Engineer: An arginine on a target loop sits among acidic and aromatic side chains of an antibody Fv. The target is a PilZ domain-containing protein from Rhodospirillales.

Target sequence: MIKNLLDKLFGKKEIRREGREFGVIGTVAVNNIDYSLDNWSSSGYAITGYDGPLRRGDHVDIHFRLELDGGALEFDCKSIIVRIEPDKETMAGVFVEMSPETRILIANYFDS

Starting Fv: VH: QVQLQESGAEVMKPGASVKISCKATGYSFTLYFMEWVKQRPGHGLEWIGEIFVLVNLTYYNEKFKGKATFTADTSSNTAYMQLSSLTSEDSAVYYCARLPGPIHYWGQGTTLTVSS VL: DIELTQSPATLSVTPGDSVSLSCRASQSVGQNLHWYQQKSHESPRLLIKYAKTLVSGIPSRFSGSGSGTDFTLSINSVETEDFGMYFCQQRYSDPDTFGGGTKLEIK

Backbone model:
Amino acid sequence: MIKNLLDKLFGKKEIRREGREFGVIGTVAVNNIDYSLDNWSSSGYAITGYDGPLRRGDHVDIHFRLELDGGALEFDCKSIIVRIEPDKETMAGVFVEMSPETRILIANYFDS
Amino acid sequence: QVQLQESGAEVMKPGASVKISCKATGYSFTLYFMEWVKQRPGHGLEWIGEIFVLVNLTYYNEKFKGKATFTADTSSNTAYMQLSSLTSEDSAVYYCARLPGPIHYWGQGTTLTVSS
Amino acid sequence: DIELTQSPATLSVTPGDSVSLSCRASQSVGQNLHWYQQKSHESPRLLIKYAKTLVSGIPSRFSGSGSGTDFTLSINSVETEDFGMYFCQQRYSDPDTFGGGTKLEIK
């Protein structure tokens, strides 16, 4: 289920894996609790270690942070949860109502 | 103000296909899952699956894979469910719905009768 | 699939009685358990979401309790408009499932 979601959510867009094994540290704060970023694209994200009460269809504000050599890629965004796998403690969401500034930030990251 | 309006009752023969519509008004159609639920007399409620229109994401209950197909038309804010290869077991009331979250609404139901 | 077992199947009461309806899950669903009312020839109506949260516009005589596997819908002083079917639903794990229902009928 999550694998099919990631294919549809991210499609032909470039997907980045962001974890300690890749030398990059990313987090998404959901209801002010930080979760480890697993994968993301310009359209959405997946996190691990999710044990919260939210489920698919819930609307939430998130804080995205990705550590980079020269600082951080960081933004606030509205998100809709599109999948939870409780057994694997994974959650996936889409970015919605993204500001023009944030869209440019993300586009510049993926064009590098 | 949120309203889900389903298409009218259908009488179909076995082996045919039918397409049930659900027109949504009063909210941002693409930002919420649309659920489909089957209700047969004496069998209660069964979740068929859902569609999230913004990214064209569909989930099907395994029992209904190959039976049900979800689509949507954003220009008319209408979700569709097609049921194929109809049998008498498909005779039921079918609901579209927005299930628990900040907003929750049900369509009025579409009665499908499949007669031999 | 998570099976939801509702009991009793039928509950016959007089208006003014207080009642409790049970829903038991075959495995934990946390608090992702919801209660619906369905009257004859009508669509279901959500009463309680996330086990305990009363939906806006639903009378305060309705309440929900429980978590994990054992859940209860309580109606304090049943009114004549309360007769009908009551269903629980879990949305913790795919597929979503519903209980078989409890019929609340006039004695």
């Amino acid at each position: 289920m999550i694998k099919n979601l990631l294919d549809k959510l991210f499609g032909k867009k470039e997907i980045r894996r962001e974890g300690r094994e890749f030398g990059v540290i990313g987090t998404v704060a959901v209801n002010n609790i930080d979760y480890s970023l697993d994968n993301w694209s310009s359209s959405g994200y997946a996190i691990t270690g999710y044990d919260g009460p939210l489920r698919r269809g819930d609307h939430v504000d998130i804080h995205f942070r990705l550590e980079l050599d020269g600082g951080a890629l960081e933004f606030d965004c509205k998100s809709i949860i599109v999948r939870i796998e409780p057994d694997k403690e994974t959650m996936a969401g889409v970015f919605v109502e993204m500001s023009p500034e944030t869209r440019i930030l993300i586009a510049n990251y993926f064009d590098s | 103000q949120v309203q889900l309006q389903e298409s009218g009752a259908e009488v179909m023969k076995p082996g045919a296909s039918v397409k049930i519509s659900c027109k949504a008004t009063g909210y941002s159609f693409t930002l919420y899952f649309m659920e489909w639920v089957k209700q047969r007399p004496g069998h209660g409620l069964e979740w068929i699956g859902e569609i999230f229109v913004l990214v064209n994401l569909t989930y099907y209950n395994e029992k209904f894979k190959g039976k049900a197909t979800f689509t949507a038309d954003t220009s008319s804010n209408t979700a569709y469910m097609q049921l194929s290869s109809l049998t008498s077991e498909d005779s039921a009331v079918y609901y579209c719905a927005r299930l628990p979250g900040p907003i929750h609404y049900w369509g009025q139901g579409t009665t499908l009768t499949v007669s031999s | 699939d998570i099976e939801l077992t509702q009991s009793p199947a039928t509950l016959s009461v007089t208006p003014g009685d207080s009642v409790s309806l049970s829903c038991r899950a075959s495995q934990s669903v946390g608090q992702n358990l919801h209660w619906y009312q369905q009257k004859s020839h009508e669509s279901p109506r959500l009463l309680i979401k996330y086990a305990k949260t009363l939906v806006s516009g639903i009378p305060s005589r309705f309440s929900g309790s429980g978590s994990g596997t054992d859940f209860t819908l309580s109606i304090n002083s049943v009114e004549t408009e309360d007769f009908g079917m009551y269903f629980c639903q879990q949305r913790y794990s795919d597929p979503d499932t519903f209980g078989g229902g409890t019929k609340l009928e006039i004695k």

Analyst: That is R56, initially paired with VH E50, VL D94 and VL D96. Nothing here is measured: structures are computed, and binding outcomes are inferred from them. Numbering is sequential along each chain, and residues without VH or VL belong to the target.

Engineer: Suppose VH F52->Y + VL Y92->S were present. Would the Fv become a poorer binder?

Analyst: Yes, a poorer one is predicted. VH Y52 still rests on I80, V82 and V94, bringing a hydroxyl to a nonpolar patch. VL S92 gains a backbone hydrogen bond to R55 but loses the ring's packing on R55 and P86, and VL D96 loses its salt bridge. Either edit could be responsible.

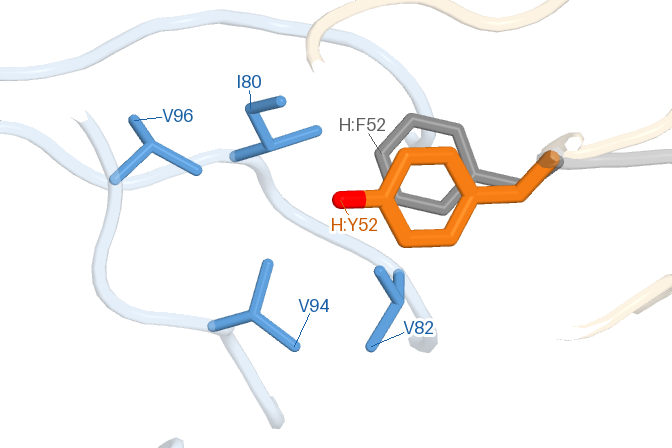
VH F52->Y beside I80, V82 and V94, with the old side chain gray, the new orange and target residues blue. Only one of the repeated predictions is pictured each time, with dashes for its possible hydrogen bonds; the text counts only contacts that most of the models share.

Engineer: How do VH L31->M + VH F33->I + VH L57->I affect the thermodynamic favourability of binding?

Analyst: It is predicted to go down. VH M31 trades I80 and a backbone hydrogen bond to H59 for V96 and E97. VH I33 no longer reaches V82, and VH I57 leaves L5, K8 and V82. Hydrophobicity alone seems insufficient without the shape to match.

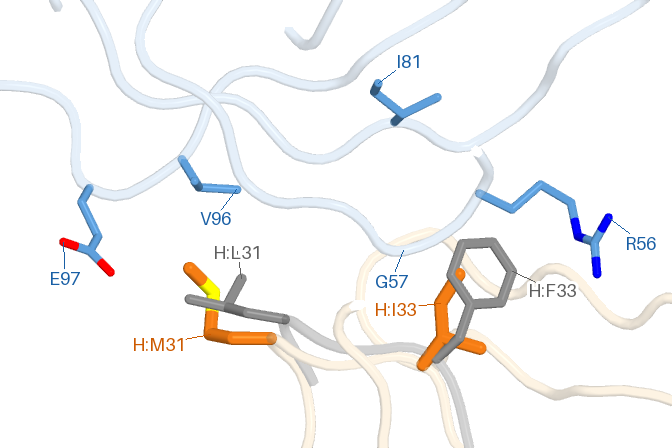
VH L31->M + VH F33->I near R56, G57, V96 and E97, with the old binder overlaid on the new pose.

Engineer: Evaluate VH F33->L + VH Y59->F against the running best.

Analyst: This mutant probably underperforms the start. VH L33 keeps R56 and G57 but loses V82. VH F59 touches L5 and R83, but lacks the hydroxyl to hydrogen-bond with V82's backbone.

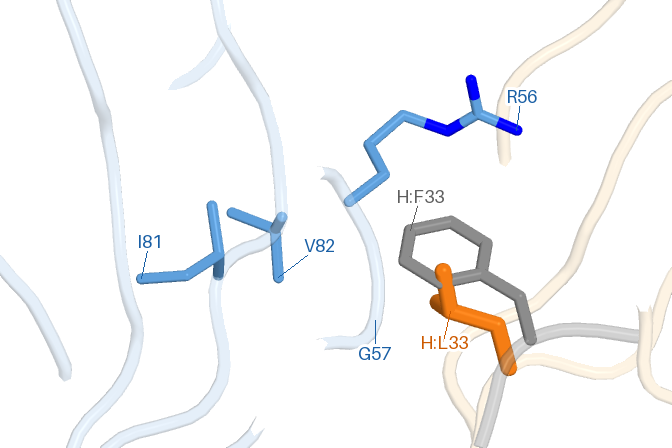
VH F33->L beside R56, G57 and V82.

Engineer: Would VL G30->R + VL S93->R make a poorer binder?

Analyst: No, a better one is predicted, and it becomes the running best. Neither position had a steady contact. Now VL R30 hydrogen-bonds to D51's backbone and VL R93 forms a salt bridge with D87. Long, positive side chains plausibly suit these outlying acids, even though VL D96 loses its bridge to R56.

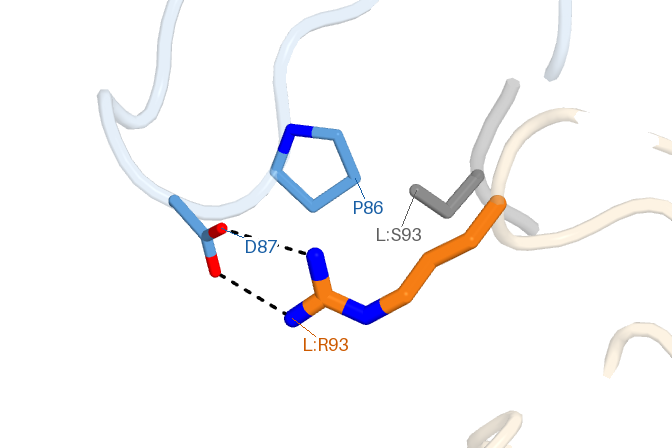
VL S93->R beside P86 and D87.

Engineer: What happens to favourability with VH V55->N + VL V55->E + VL R93->G?

Analyst: It falls sharply in the prediction. VH N55 gives up valine's packing on L9 and only grazes V94, while VL position 55 stays out of contact. VL G93 loses the D87 bridge, and VL Y92 leaves P86. Both ends of the interface lose contacts, so the cause is unresolved.

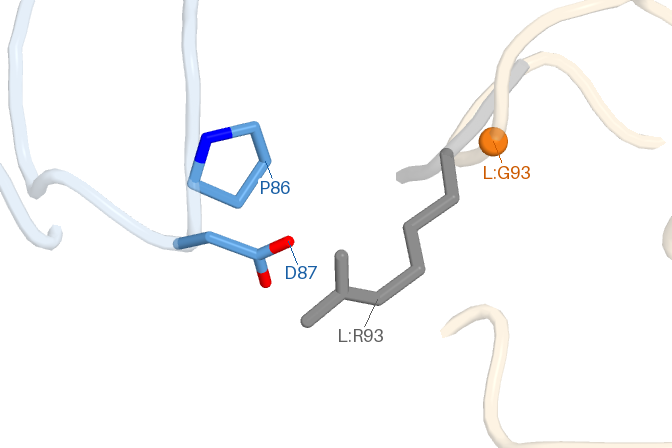
VL R93->G beside P86 and D87.

Engineer: How does VH F52->N + VH V55->L compare?

Analyst: It probably matches the running best, which stays. VH N52 abandons the ring's packing on I80, V82 and V94, merely brushing V82. VH L55 moves from L9 to L6, and VL N32 gains a hydrogen bond to P53's backbone. The ring appears dispensable in this combination.

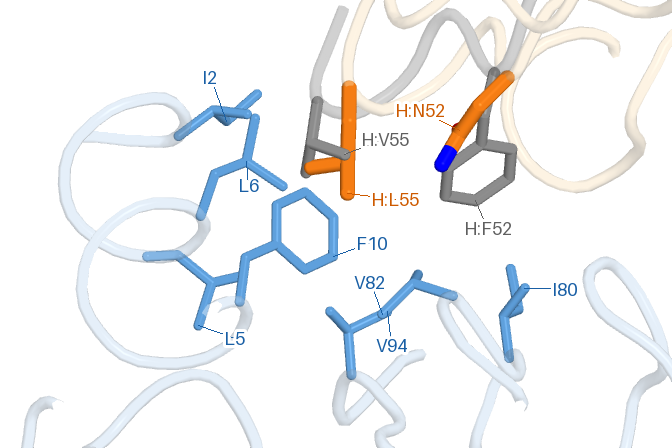
VH F52->N + VH V55->L near L6, I80, V82 and V94.

Engineer: Suppose VH L31->V + VL Y92->H were present. Is binding poorer?

Analyst: Yes, by prediction. VH V31 retains leucine's contacts with H59, I80 and V96. VL H92 keeps P86 and adds a hydrogen bond to R55. VL R30 now lies near R55, possibly repelling it, but the contacts give no clear explanation.

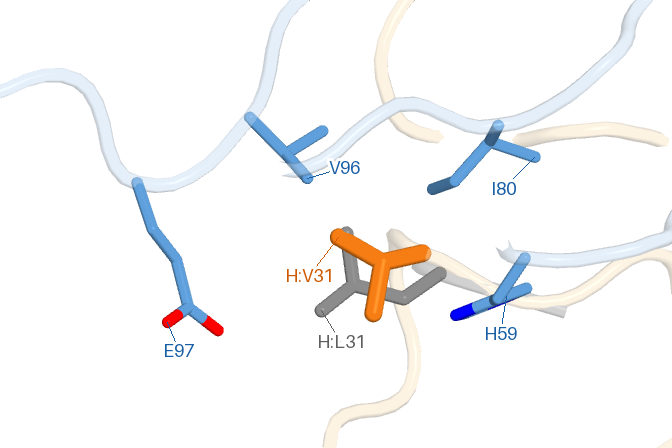
VH L31->V beside H59, I80 and V96.

Engineer: How is favourability affected by VH F33->Y + VH Y59->R?

Analyst: The computed favourability drops. VH Y33 keeps R56 and G57 and adds a hydrogen bond to V82's backbone. VH R59 loses its own bond to that backbone and puts positive charge beside R56, where tyrosine packed. Repulsion may contribute, as may VH L57 leaving L9 and V82.

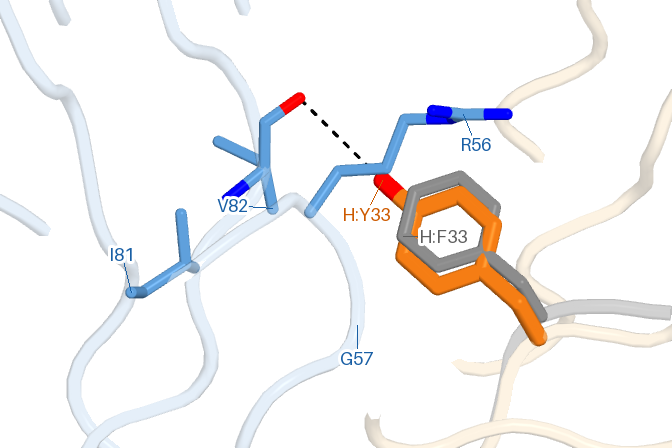
VH F33->Y beside R56, G57 and V82.

Engineer: Evaluate VH Y32->L + VL R93->L.

Analyst: It probably underperforms the running best by a wide margin. The edits remove a ring that lay against H59 and the charge that paired with D87. The complex cannot be modelled reliably, so the leucines' contacts are unknown.

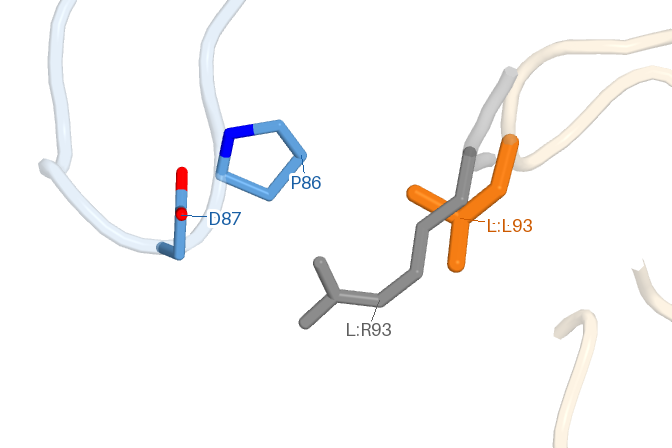
VL R93->L with P86 and D87.

Engineer: Would VH L31->D + VL R91->Q weaken binding?

Analyst: Yes, greatly, according to the prediction. VH D31 keeps the H59 backbone bond but loses I80 and sets a negative charge near E97. VL Q91 packs and hydrogen-bonds with R55, which arginine only skimmed. The aspartate looks the likelier problem, though it is not isolated.

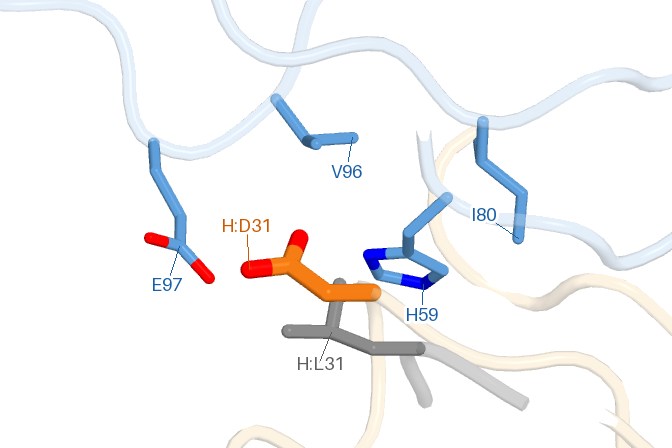
VH L31->D beside H59, I80, V96 and E97.

Engineer: What do VH L31->F + VL R93->G do to favourability?

Analyst: It is expected to decline. VH F31 holds H59 and V96 but exchanges I80 for E97. VL G93 cannot pair with D87, and VL Y92 again loses P86. Either change may matter.

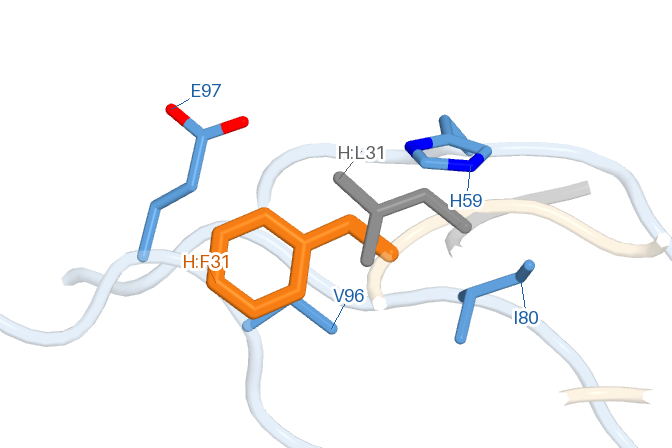
VH L31->F beside H59, I80, V96 and E97.

Engineer: How does VH F52->L + VL N32->H measure up?

Analyst: It probably outperforms the running best, and replaces it. VH L52 only brushes I80 and V82, where phenylalanine packed. VL H32 settles against P53 and R55, which asparagine hardly reached. A flat ring suits proline and arginine surfaces, and may offset VL Y50's lost hydrogen bond to D58.

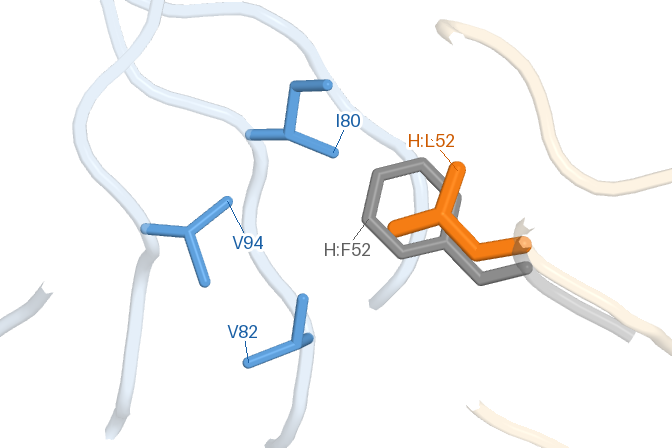
VH F52->L beside I80, V82 and V94.

Engineer: Suppose VH L31->F + VH F33->W + VH Y59->F were present. A poorer binder?

Analyst: Yes, a much poorer one is predicted. VH F31 adds packing on H59, V96 and E97. VH W33 leaves R56 and G57 for V82 and a hydrogen bond to I81's backbone. VH F59 swaps R56 and the V82 bond for L5 and R83. New contacts apparently cannot replace the rings' hold on R56.

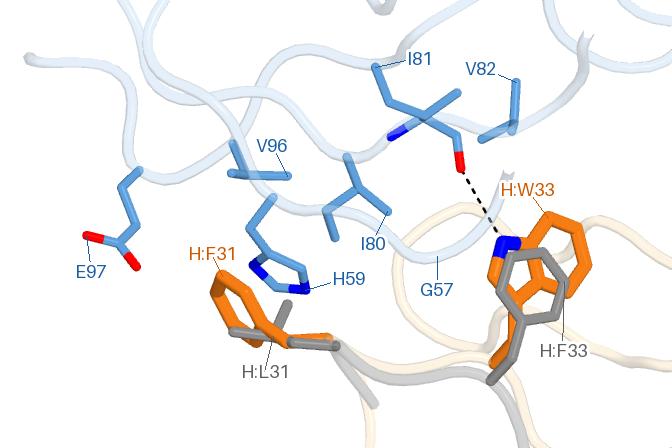
VH L31->F + VH F33->W near H59, I80, I81, V82, V96 and E97.

Engineer: How does favourability respond to VL H32->F + VL K52->T + VL R93->G?

Analyst: It is predicted to be essentially unaffected, so the running best stays. VL F32 covers P53 and R55 as histidine did, and VL position 52 has no steady contact either way. The D87 bridge disappears while VH F33 gains V82, so that bridge seems not always necessary.

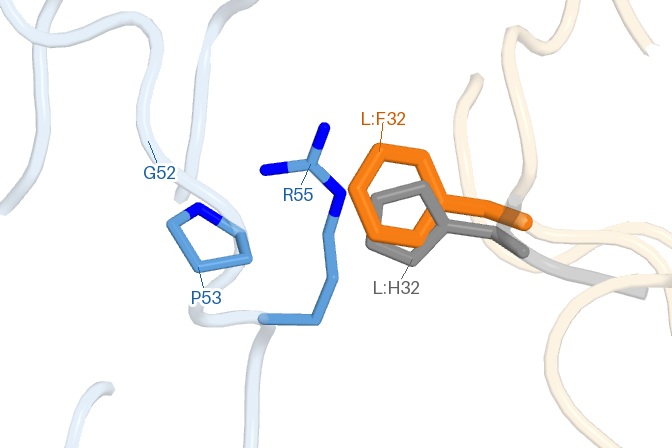
VL H32->F beside P53 and R55.

Engineer: Evaluate VH L31->D + VL D94->Q.

Analyst: It probably underperforms the running best. VH D31 again loses I80 and approaches the like-charged E97. Neutral VL Q94 still touches R56 but cannot form a salt bridge. Both edits plausibly worsen the charge match.

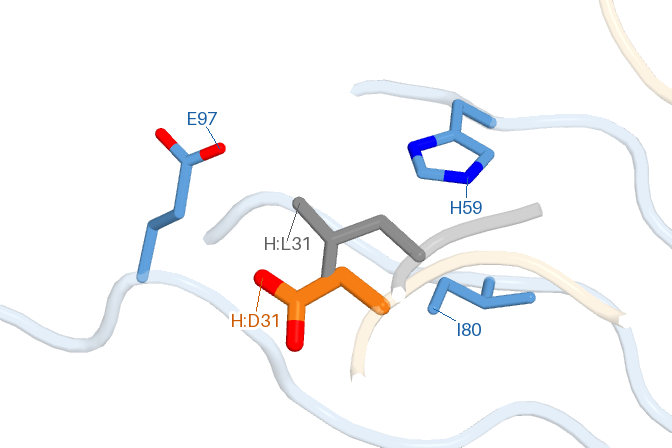
VH L31->D beside H59, I80 and E97.

Engineer: Would VH V53->P + VH V55->N + VH P100->N give a poorer binder?

Analyst: No, a better one is predicted, and all three carry forward. VH positions 53 and 100 have no steady contact before or after, and VH N55 loosens valine's contact with L9. Elsewhere, VH L31 gains V96 and E97, and VL R30 exchanges its backbone bond to D51 for a salt bridge. The benefit may be indirect, through loop shape.

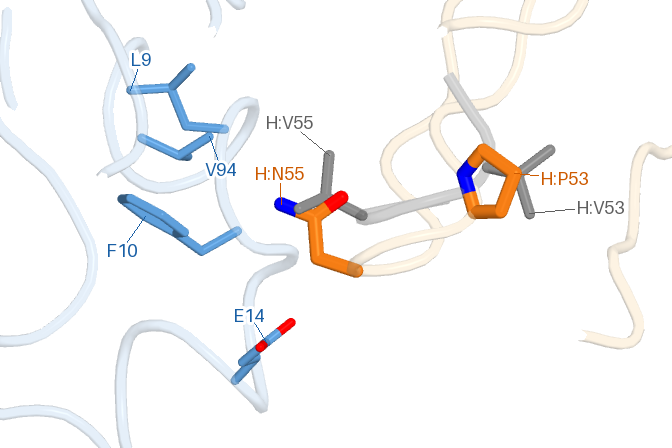
VH V53->P + VH V55->N near L9 and V94.

Engineer: How is favourability affected by VH N55->A + VH Y59->W + VL Y92->D?

Analyst: It goes down in the prediction. VH A55 loses faint contacts with L9 and V94. VH W59 shifts to L5 and R83, losing R56 and the V82 bond. VL D92 forms a salt bridge with R55 but gives up packing on R55 and P86, and the D51 bridge disappears. The added charge pair seems insufficient compensation.

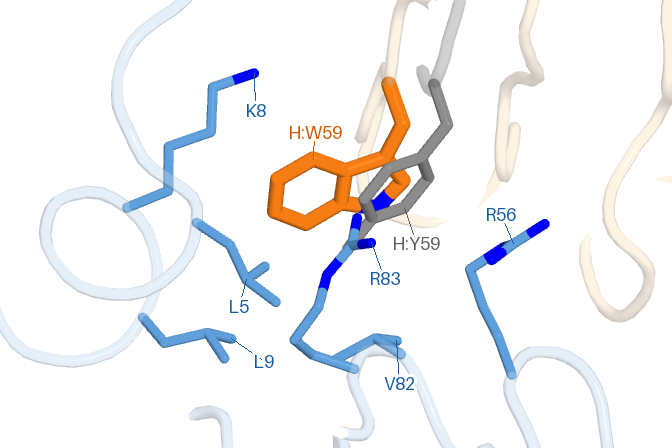
VH Y59->W near L5, R56, V82 and R83.

Engineer: How does VH F33->M + VH G101->Y + VL D94->R compare with the running best?

Analyst: It probably falls far short. VH M33 leaves R56 and G57 for V82, and VH Y101, like glycine, scarcely meets D58. VL R94 hydrogen-bonds to V82's backbone but replaces the R56 salt bridge with likely repulsion, although VL D96 regains its bridge.

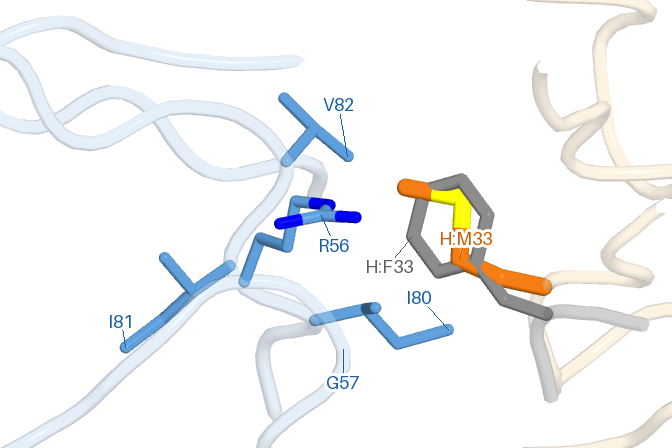
VH F33->M beside R56, G57 and V82.

Engineer: Which design is best overall?

Analyst: The one carrying VH F52->L + VH V53->P + VH V55->N + VH P100->N + VL G30->R + VL N32->H + VL S93->R. It is predicted to bind far better than the start, with a confidently modelled interface.

Final Fv: VH: QVQLQESGAEVMKPGASVKISCKATGYSFTLYFMEWVKQRPGHGLEWIGEILPLNNLTYYNEKFKGKATFTADTSSNTAYMQLSSLTSEDSAVYYCARLNGPIHYWGQGTTLTVSS VL: DIELTQSPATLSVTPGDSVSLSCRASQSVRQHLHWYQQKSHESPRLLIKYAKTLVSGIPSRFSGSGSGTDFTLSINSVETEDFGMYFCQQRYRDPDTFGGGTKLEIK

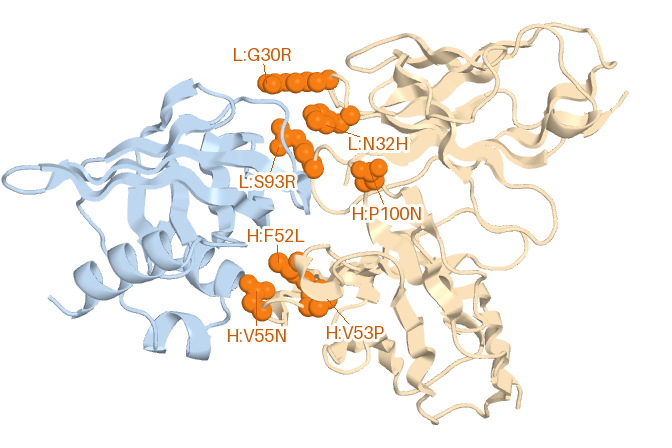
The final complex, with the target pale blue, the binder pale orange and side chains that differ from the start as orange spheres.

Engineer: What does this target want from a binder?

Analyst: Every mutant combines edits, so individual preferences are inferences. The predictions favour surrounding R56 with acids at VH E50 and VL D94 and rings at VH F33 and VH Y59, whose hydroxyl also reaches V82's backbone. They favour leucine at VH 31 against I80 and V96, tyrosine at VH 32 against H59, and leucine at VH 57 against L9 and V82.

On VL, they favour a ring at 32 over P53 and R55, tyrosine at 92 over R55 and P86, and arginines at 30 and 93 for D51 and D87, the latter sometimes dispensable. VH 52 need not be aromatic. They disfavour adding positive charge beside R56, placing an acid near E97, and replacing VH F33 or VH Y59, even with similar side chains.